# Worked Example: Designing a Minibinder Against a GIY-YIG Nuclease Family Protein

The target is a GIY-YIG nuclease family protein from *Streptomyces*.

Target sequence: MSHRPHDEPTAVYRLYDATGVLLYVGASWNPEFRWEQHRTRKHWAHLVALRTEEWHPDRPSALAAEKAAIATEKPVYDNSWRHSQTGDRPEWLDPGGKQTVIYGLTSEIDAGRYAVGHVLQTGPVGRRFGVARATASSAMNEMTDRGLLKLWYHGRYRVLASRPSLN

Starting minibinder, the first template: EEEEEEEEEEARRISRRNLLQIPNPGGEFLYFVEDPNGDEFMAIDPDGRERRISEEEFFEELEEDPLLGPRLIRLIRRLIRRHRRRR

Modelled complex:
Amino acid sequence: MSHRPHDEPTAVYRLYDATGVLLYVGASWNPEFRWEQHRTRKHWAHLVALRTEEWHPDRPSALAAEKAAIATEKPVYDNSWRHSQTGDRPEWLDPGGKQTVIYGLTSEIDAGRYAVGHVLQTGPVGRRFGVARATASSAMNEMTDRGLLKLWYHGRYRVLASRPSLN
Amino acid sequence: EEEEEEEEEEARRISRRNLLQIPNPGGEFLYFVEDPNGDEFMAIDPDGRERRISEEEFFEELEEDPLLGPRLIRLIRRLIRRHRRRR
């Protein structure tokens, strides 16, 4: 049974992939131990290329900062403030796998796996990511709002030029 | 007195903060550490030995890694700059 006093210094930690995408935000008085749990339990942990720690003097301060960070920075795989359990992301936080599709396609585009103008279809995308077609459509519409895709016609999206992160 | 000195040494050791950590499963781990004696850049070799490195060496290692994107490296620079402004 673990002991977590309110006055103990607590870190808000962030996990990023190799391209700088924020994967996860959490809070822990022992972020190394939490990282070892993630490595063994999370399907996305192998993507982590940067771990950061933001230390706060006590747990209430850290939890408030964690909540604010999740709300504004919108990590791909976050624990919502309503879910303060073992760090597992509940299915309702990413219902149908929408964020998984956004992350996966964005990573592929940033890696240059598609030529500019390449057409992605909701059906094949849904099958590849193991999600419903409607979920893939929702994810790709959000990516269109972000400027990564452009709707060509129903269910078909063209890849736009990758935005340079160097700028 | 001896216990007090050991407690102070132990407290100083546990107050070290690993502010940034870049896991590299095939090579050295790189991290940026907040320490009461000053911030420092560190590398851990495959044998688990820690060594202090320069900021220049730190970024040279990051920029040589073909798996790390320039957006991530830019983020790391921004986070370090932000931390230094707070000190």
């Amino acid at each position: 049974m673990s002991h977590r006093p309110h006055d103990e210094p607590t870190a808000v930690y962030r996990l990023y992939d190799a391209t700088g995408v924020l994967l996860y935000v959490g809070a822990s008085w022992n972020p190394e131990f939490r990282w070892e749990q993630h490595r063994t339990r999370k399907h996305w942990a192998h993507l982590v290329a940067l771990r950061t720690e933001e230390w706060h003097p006590d747990r209430p301060s850290a939890l408030a900062a964690e909540k604010a960070a999740i709300a504004t920075e919108k990590p791909v795989y976050d624990n919502s403030w309503r879910h303060s359990q073992t760090g597992d992301r509940p299915e309702w936080l990413d219902p149908g796998g929408k964020q998984t599709v956004i992350y996966g396609l964005t990573s592929e585009i940033d890696a240059g796996r598609y030529a500019v103008g390449h057409v992605l279809q909701t059906g094949p995308v849904g099958r590849r990511f193991g999600v419903a077609r409607a979920t893939a459509s929702s994810a790709m519409n959000e990516m269109t709002d972000r400027g990564l895709l452009k709707l060509w016609y129903h269910g078909r999206y063209r890849v736009l030029a990758s935005r340079p992160s160097l700028n | 007195e001896e216990e007090e000195e050991e407690e102070e040494e132990e407290a100083r050791r546990i107050s070290r903060r690993n502010l940034l950590q870049i896991p590299n499963p095939g090579g050295e781990f790189l991290y940026f550490v907040e320490d009461p004696n000053g911030d420092e850049f560190m590398a851990i070799d495959p044998d688990g030995r820690e060594r202090r490195i320069s900021e220049e060496e730190f970024f040279e290692e990051l920029e040589e890694d073909p798996l790390l994107g320039p957006r991530l490296i830019r983020l790391i620079r921004r986070l370090i700059r932000r931390h230094r402004r707070r000190r």

Every structure and every change in binding described here is computed by structure prediction, not measured in a laboratory.

## 1. Arg17Ile and Arg71Leu

The binder's Arg17, in a loop, packs against the target's Trp55. Its Arg71, in helix 2, only grazes the target's Thr19. Both mutations replace a positive charge with a hydrophobic side chain.

For the Arg17Ile/Arg71Leu variant, the interface with the target is predicted to bind far worse, so the template is unchanged. The model no longer settles on a binding arrangement, and no new contacts can be read. Losing two charges may contribute, but the mutations cannot be separated.

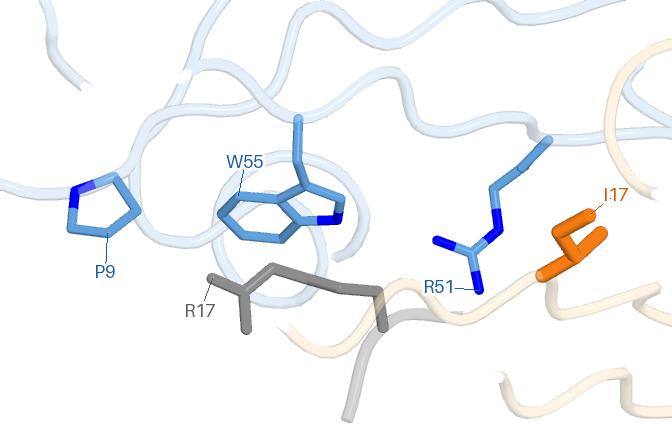
Close-up of Arg17Ile, with the old side chain gray, the new one orange, and the target's Pro9, Arg51 and Trp55 blue. The close-ups each come from a single predicted structure, whose polar contacts are dashed; only those that persist from model to model count as bonds in the text.

## 2. Glu4Asn

Glu4 sits in a loop near the start of the binder and has no lasting contact with the target. The mutation swaps a negative side chain for a neutral, polar one.

Probably, Glu4Asn leaves the binder binding the target more tightly, and it is carried forward into the template. Asn4 makes no lasting contact either. The predicted pose shifts, but the contacts do not explain the gain.

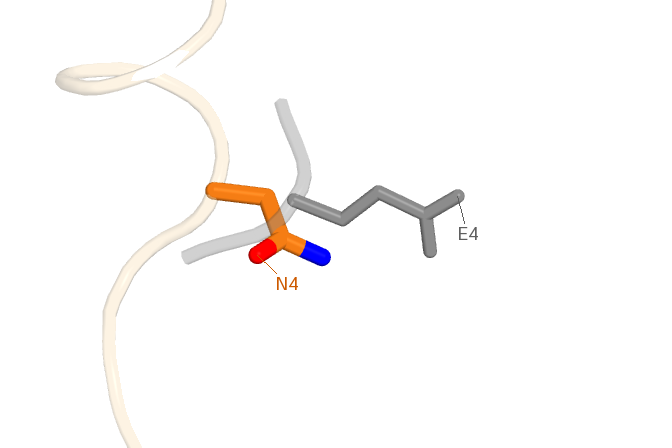
Close-up of Glu4Asn, with no target residue near enough to be drawn.

## 3. Gln21Tyr

Gln21 lies in strand 1 of the binder. Its backbone pairs with that of the target's Arg51, and it also hydrogen-bonds to Glu32, Arg51 and Glu53 while packing on Arg51.

If Gln21Tyr is applied to the binder, binding is predicted to go down sharply; the template stays as it was. Tyr21 keeps the backbone pairing and the packing on Arg51, but the other hydrogen bonds disappear. Their loss is a plausible reason in this template.

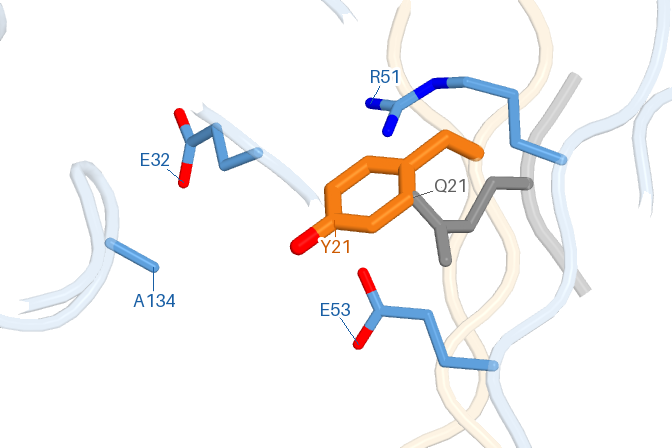
Close-up of Gln21Tyr beside the target's Glu32, Arg51, Glu53 and Ala134.

## 4. Arg17Phe, Asn18Gln, Ile22Val and Arg71Phe

Arg17 packs on the target's Trp55, and its loop neighbor Asn18 lightly touches Glu32 and Glu53. In strand 1, Ile22 packs on Leu50. Arg71 again just brushes Thr19.

For this variant, the interface with the target is predicted to bind far worse, and the template is kept. No dependable arrangement emerges, so the new side chains cannot be assigned contacts. Replacing two arginines with uncharged aromatics may hurt, though four mutations are entangled here.

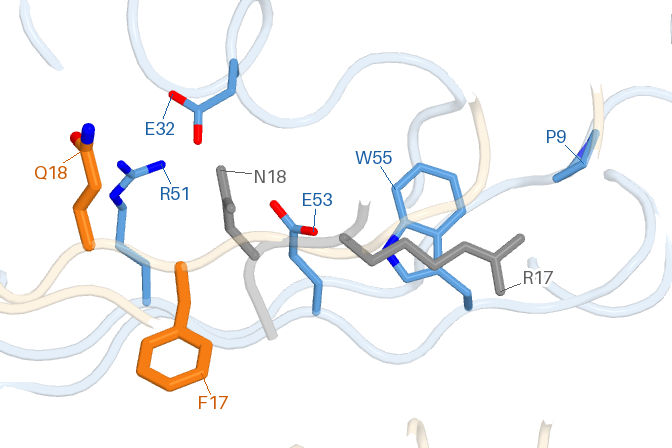
Close-up of Arg17Phe and Asn18Gln near the target's Pro9, Glu32, Arg51, Glu53 and Trp55.

## 5. Leu19Thr and Leu67Arg

Leu19, in strand 1, pairs through its backbone with the target's Glu53. Leu67, in a loop, makes slight contact with Ala18 and Asp110.

Probably, Leu19Thr with Leu67Arg leaves the binder binding the target more tightly, and both mutations join the template. Thr19 keeps its backbone pairing, and Arg67 still touches Ala18 lightly. The pose shifts: the binder's Arg16 now packs on the target's Pro9 and Trp55, and the Asn18 side chain hydrogen-bonds to the backbone of Trp55, while Arg17 gives up its packing there. Neither mutated position seems to need a hydrophobic side chain, but their shares of the gain are unknown.

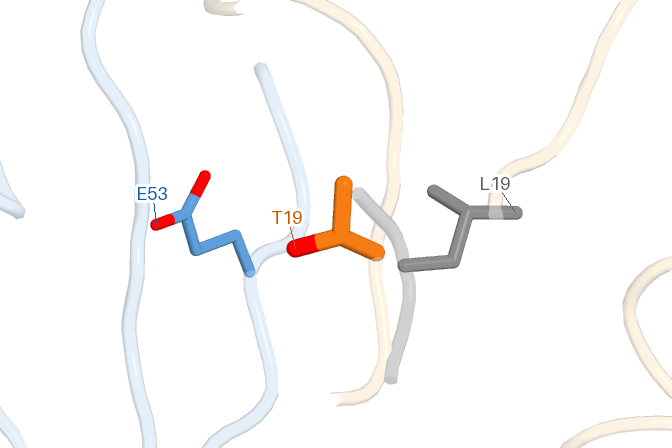
Close-up of Leu19Thr beside the target's Glu53.

## 6. Arg71Lys and Leu75Trp

Arg71 grazes the target's Thr19. Leu75, further along helix 2, packs on Tyr16.

If Arg71Lys and Leu75Trp are applied to the binder, binding is expected to go down by a large margin, so the template does not change. The model finds no reliable pose. Since lysine preserves the charge at 71, the much greater bulk of tryptophan at 75 is one possible cause.

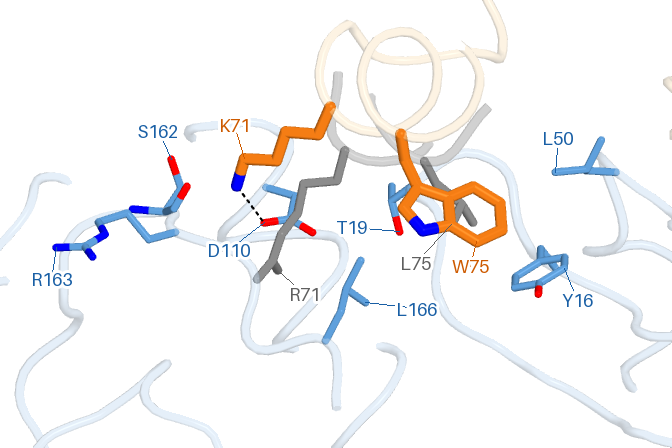
Close-up of Leu75Trp and Arg71Lys near target residues including Tyr16, Thr19, Leu50 and Asp110.

## 7. Arg16Lys, Arg17Ile, Arg71Leu and Leu72Ala

Arg16 packs on the target's Pro9 and Trp55, and the backbone of Arg17 hydrogen-bonds to Trp55. Arg71 touches Thr19 lightly. Leu72, in helix 2, packs on Ala18, Gly20 and Leu50.

For this variant, the interface with the target is predicted to bind far worse; the template remains in place. Again the binding arrangement is too uncertain to read. Alanine offers much less hydrophobic surface than leucine at 72, which may matter, but no single mutation can be blamed.

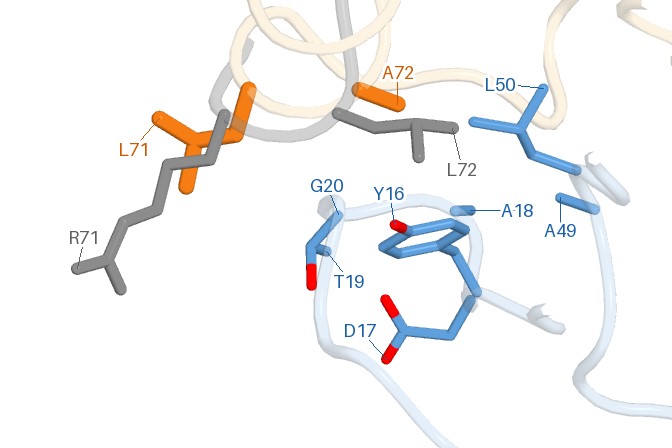
Close-up of Leu72Ala and Arg71Leu around the target's Tyr16, Ala18, Gly20 and Leu50.

## 8. Thr19His and Pro70Tyr

Thr19 pairs through its backbone with the target's Glu53. Pro70, in helix 2, has no lasting contact.

Probably, Thr19His with Pro70Tyr leaves the binder binding the target less tightly, and neither is adopted. His19 keeps the pairing and also packs on Glu53, Tyr70 brushes Asn167, and Asn18 now packs on Glu54. Contacts are added rather than lost, so they do not account for the result.

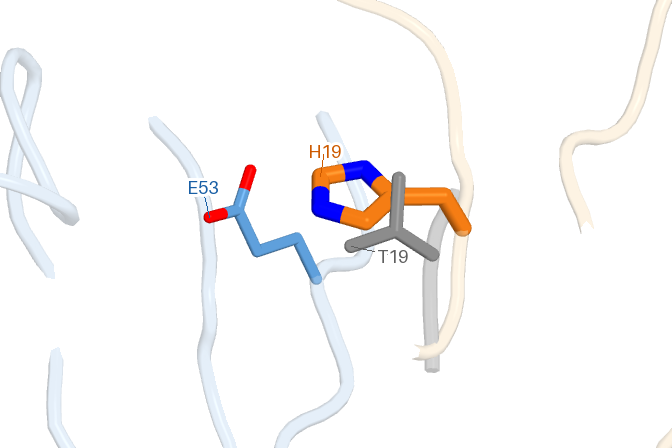
Close-up of Thr19His beside the target's Glu53.

## 9. Leu68Ala and Arg82Ile

Leu68, in a loop, lightly touches the target's Ala18 and Ala49. Arg82, in helix 2, has no lasting contact.

If Leu68Ala and Arg82Ile are applied to the binder, binding is predicted to go down steeply, and the template carries on unaltered. Ala68 still touches Ala18 but not Ala49, and Ile82 touches nothing steadily. A smaller hydrophobic side chain at 68 may weaken the fit, yet so slight a change in contacts hardly explains so large a drop.

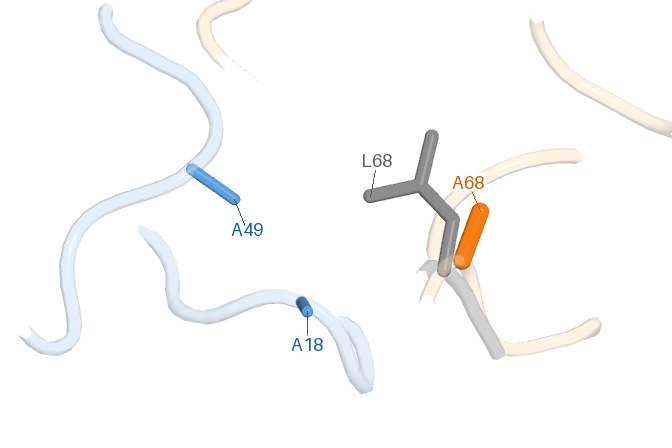
Close-up of Leu68Ala beside the target's Ala18 and Ala49.

## 10. Arg16Lys, Pro70Phe, Arg78Trp and Leu79Phe

Arg16 packs on the target's Pro9 and Trp55, while Leu79, in helix 2, just reaches Thr52. Pro70 and Arg78 have no lasting contacts.

For this variant, the interface with the target is predicted to bind worse, so the template holds. Lys16 keeps Trp55 but loses Pro9. Phe79 packs on Thr52 and Glu54, and Thr19, Arg82 and His83 gain polar contacts with Glu53 or Glu54. With so many gains, the contacts leave the decline unexplained.

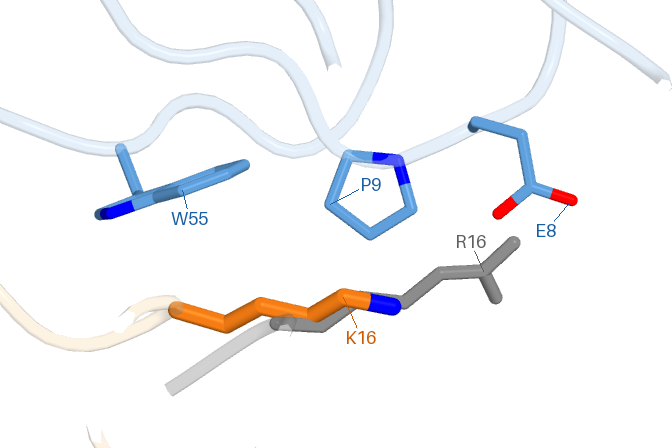
Close-up of Arg16Lys near the target's Glu8, Pro9 and Trp55.

## 11. Ile22Thr and Asp35Ser

Ile22 packs on the target's Leu50 from strand 1. Asp35, in a loop, has no lasting contact.

Probably, Ile22Thr with Asp35Ser leaves the binder binding the target less tightly, and the template is retained. Thr22 loses Leu50, and Ser35 remains without a partner. The pose shifts too: Arg16 trades Pro9 and Trp55 for Glu53 and Glu54, and Asn18 loses its bond to the backbone of Trp55. Threonine, being more polar, is likely a poorer partner for Leu50.

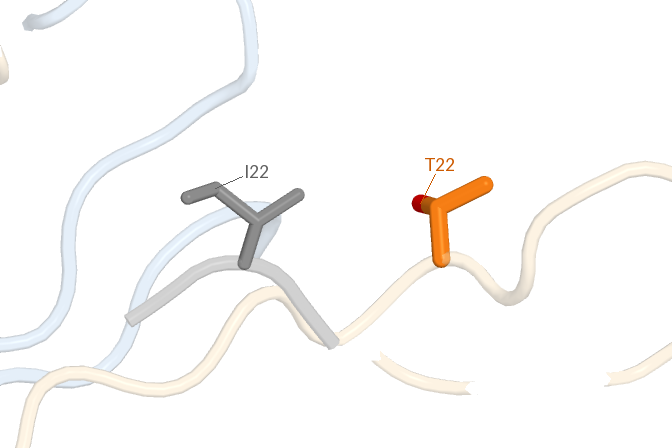
Close-up of Ile22Thr, with no target residue near enough to be drawn.

## 12. Arg16Val and Arg82Trp

Arg16 packs on the target's Pro9 and Trp55; Arg82 has no lasting contact.

If Arg16Val and Arg82Trp are applied to the binder, binding is expected to go down greatly, leaving the template untouched. No trustworthy pose is found. Valine is shorter and uncharged, so it may not replace arginine's reach at 16, although Arg82Trp could also contribute.

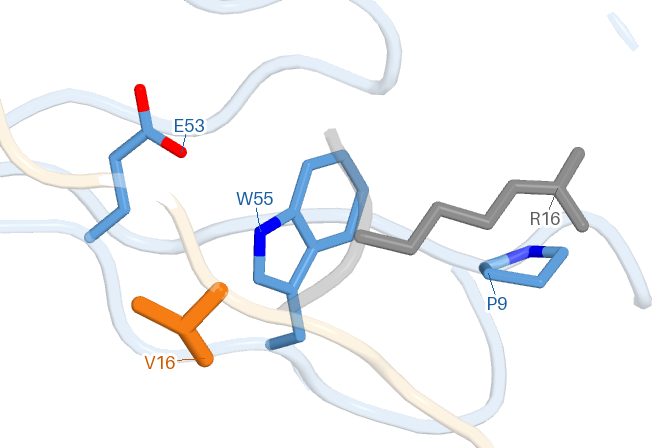
Close-up of Arg16Val near the target's Pro9, Glu53 and Trp55.

## 13. Gln21Tyr, Pro23Tyr, Gly69Ser and His83Phe

Gln21 pairs with the target's Arg51 through its backbone, hydrogen-bonds to Arg51 and Glu53, and packs on Arg51. Pro23, also in strand 1, lightly touches Ala49 and Leu50. Gly69, in a loop, pairs with the backbone of Ala18, and His83 has no lasting contact.

For this variant, the interface with the target is predicted to bind better, and all four mutations enter the template. Tyr21 packs on Arg51 and Glu53. Tyr23 packs on Trp35, Val48, Ala49 and Arg51, hydrogen-bonds to Trp35 and Arg51, and pairs with the backbone of Ala49. Ser69 adds side-chain bonds to the backbones of Ala18 and Thr19, and Phe83 grazes Glu53 and Glu54. Tyrosine's mix of aromatic and polar character may suit position 23. Gln21Tyr alone fared badly in an earlier template, so its share here is unclear.

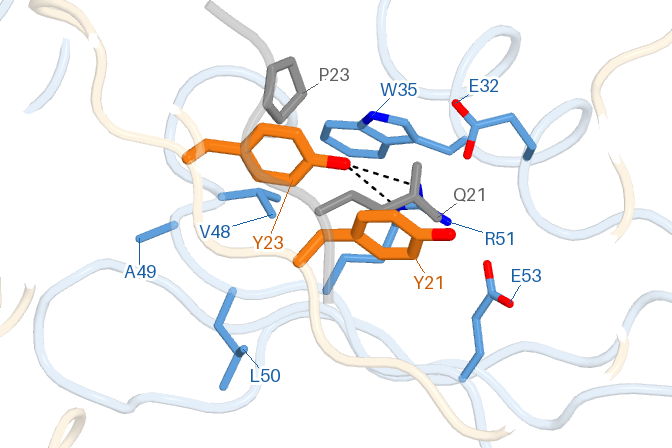
Close-up of Gln21Tyr and Pro23Tyr along the target's Trp35, Ala49, Arg51 and Glu53.

## 14. Ile14Leu, Thr19Leu, Tyr21Pro and Arg67Asn

Ile14, in a loop, packs on the target's Trp29, Asn30 and Trp55. Thr19 and Tyr21 pair through their backbones with Glu53 and Arg51, and Tyr21 also packs on both. Arg67 barely meets Ala18.

Probably, this set of mutations leaves the binder binding the target far less tightly, and the template is not replaced. The model offers no dependable pose. Proline is poorly suited to backbone pairing in a strand, which makes Tyr21Pro a suspect, not a proven cause.

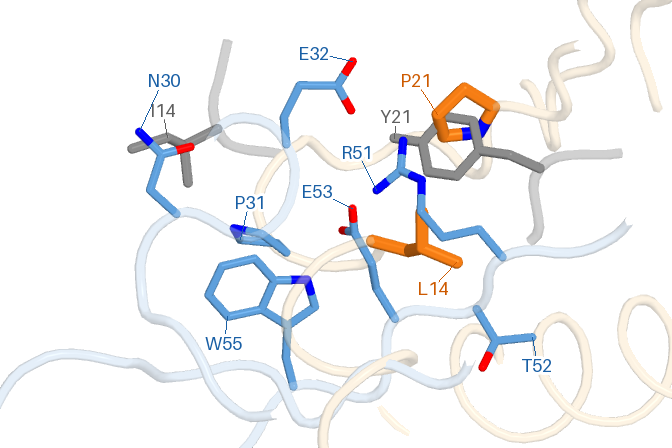
Close-up of Tyr21Pro and Ile14Leu near the target's Asn30, Arg51, Glu53 and Trp55.

## 15. Glu1Thr, Glu5His, Tyr21Glu and Leu72Phe

Glu1 and Glu5 have no lasting contacts. Tyr21 pairs with the target's Arg51 and packs on Arg51 and Glu53, and Leu72 packs on Ala18, Gly20 and Leu50.

If these mutations are applied to the binder, binding is predicted to go down markedly; the template persists. Thr1 and His5 remain without contacts. Glu21 keeps its backbone pairing and forms a salt bridge with Arg51, but no longer packs on Glu53. Phe72 packs on Asp17, Ala18, Thr19, Ala49 and Leu50. As the pose shifts, Ser69 loses its hydrogen bonds to Ala18 and Thr19, a likely part of the cost.

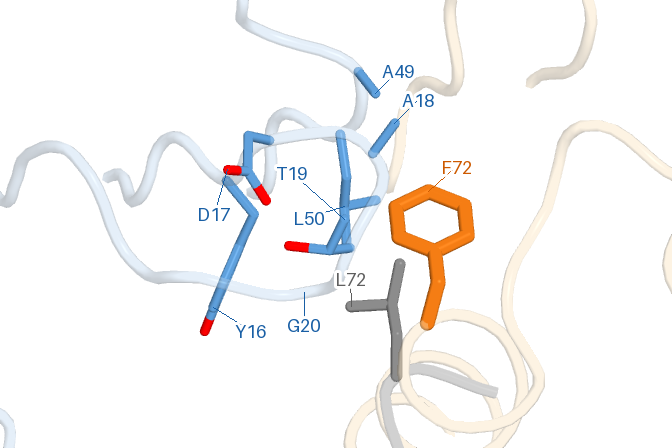
Close-up of Leu72Phe among the target's Asp17, Ala18, Thr19, Ala49 and Leu50.

## 16. Glu3Ala and Tyr23Glu

Glu3, in a loop, packs on the target's Ser28. Tyr23 packs on Trp35, Val48, Ala49 and Arg51, hydrogen-bonds to Trp35 and Arg51, and pairs with the backbone of Ala49.

For the Glu3Ala/Tyr23Glu variant, the interface with the target is predicted to bind about as well as before, so the template stays. Ala3 loses Ser28. Glu23 keeps the packing and the backbone pairing, and forms a salt bridge with Arg51. That attraction between opposite charges may offset the lost hydrogen bonds.

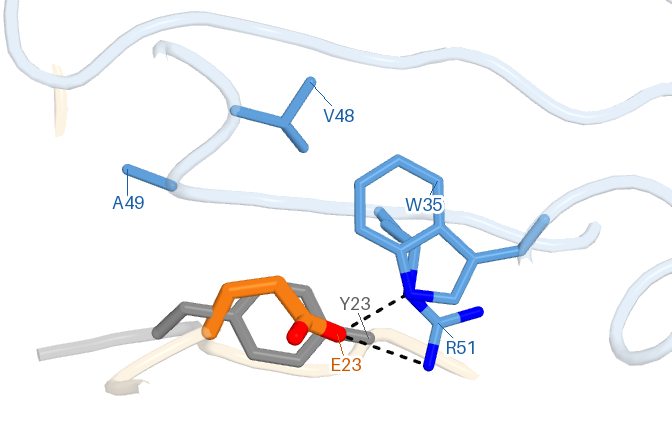
Close-up of Tyr23Glu beside the target's Trp35, Val48, Ala49 and Arg51.

## The best design

The best design overall is the variant from section 13, which also carries Glu4Asn, Leu19Thr and Leu67Arg. It is predicted to bind far better than the starting design.

Final binder sequence: EEENEEEEEEARRISRRNTLYIYNPGGEFLYFVEDPNGDEFMAIDPDGRERRISEEEFFEELEEDPRLSPRLIRLIRRLIRRFRRRR

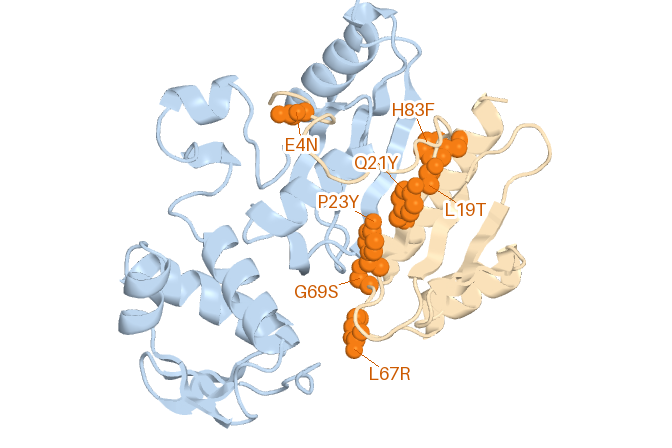
The whole final complex, with the target pale blue, the binder pale orange, and the side chains that differ from the start shown as orange spheres.

## What this target wants from a binder

The predictions favor a binder strand laid along target residues 49 to 53. Binder positions 19, 21 and 23 supply backbone pairing, so proline at 21 looks risky. Position 19 appears to favor threonine: variants with histidine or leucine there do worse, though always alongside other mutations. At 21, tyrosine belongs to the best design but fails alone in an earlier template, so its value depends on context. At 23, tyrosine and glutamate are predicted to serve about equally well, both engaging Arg51.

Between these, Ile22 faces the target's Leu50 and calls for a hydrophobic side chain; threonine loses that contact. In helix 2, Leu72, Leu75 and Ile76 cover Tyr16, Ala18, Gly20 and Leu50. Alanine or phenylalanine at 72, and tryptophan at 75, appear only in variants predicted to be far worse, which favors keeping leucine at both.

In the loop before the strand, Arg16 packs on Pro9 and Trp55, and the side chain of Asn18 bonds to the backbone of Trp55. Every variant that changes Arg16 or Arg17 is predicted to do worse, so keeping both arginines is the cautious choice, although no variant tests either alone. Near Ala18 and Thr19, a small polar serine at 69 adds hydrogen bonds, and leucine at 68 seems preferable to alanine.

Finally, more contacts do not guarantee a better prediction, and a residue without any, such as Asn4, can still accompany a gain.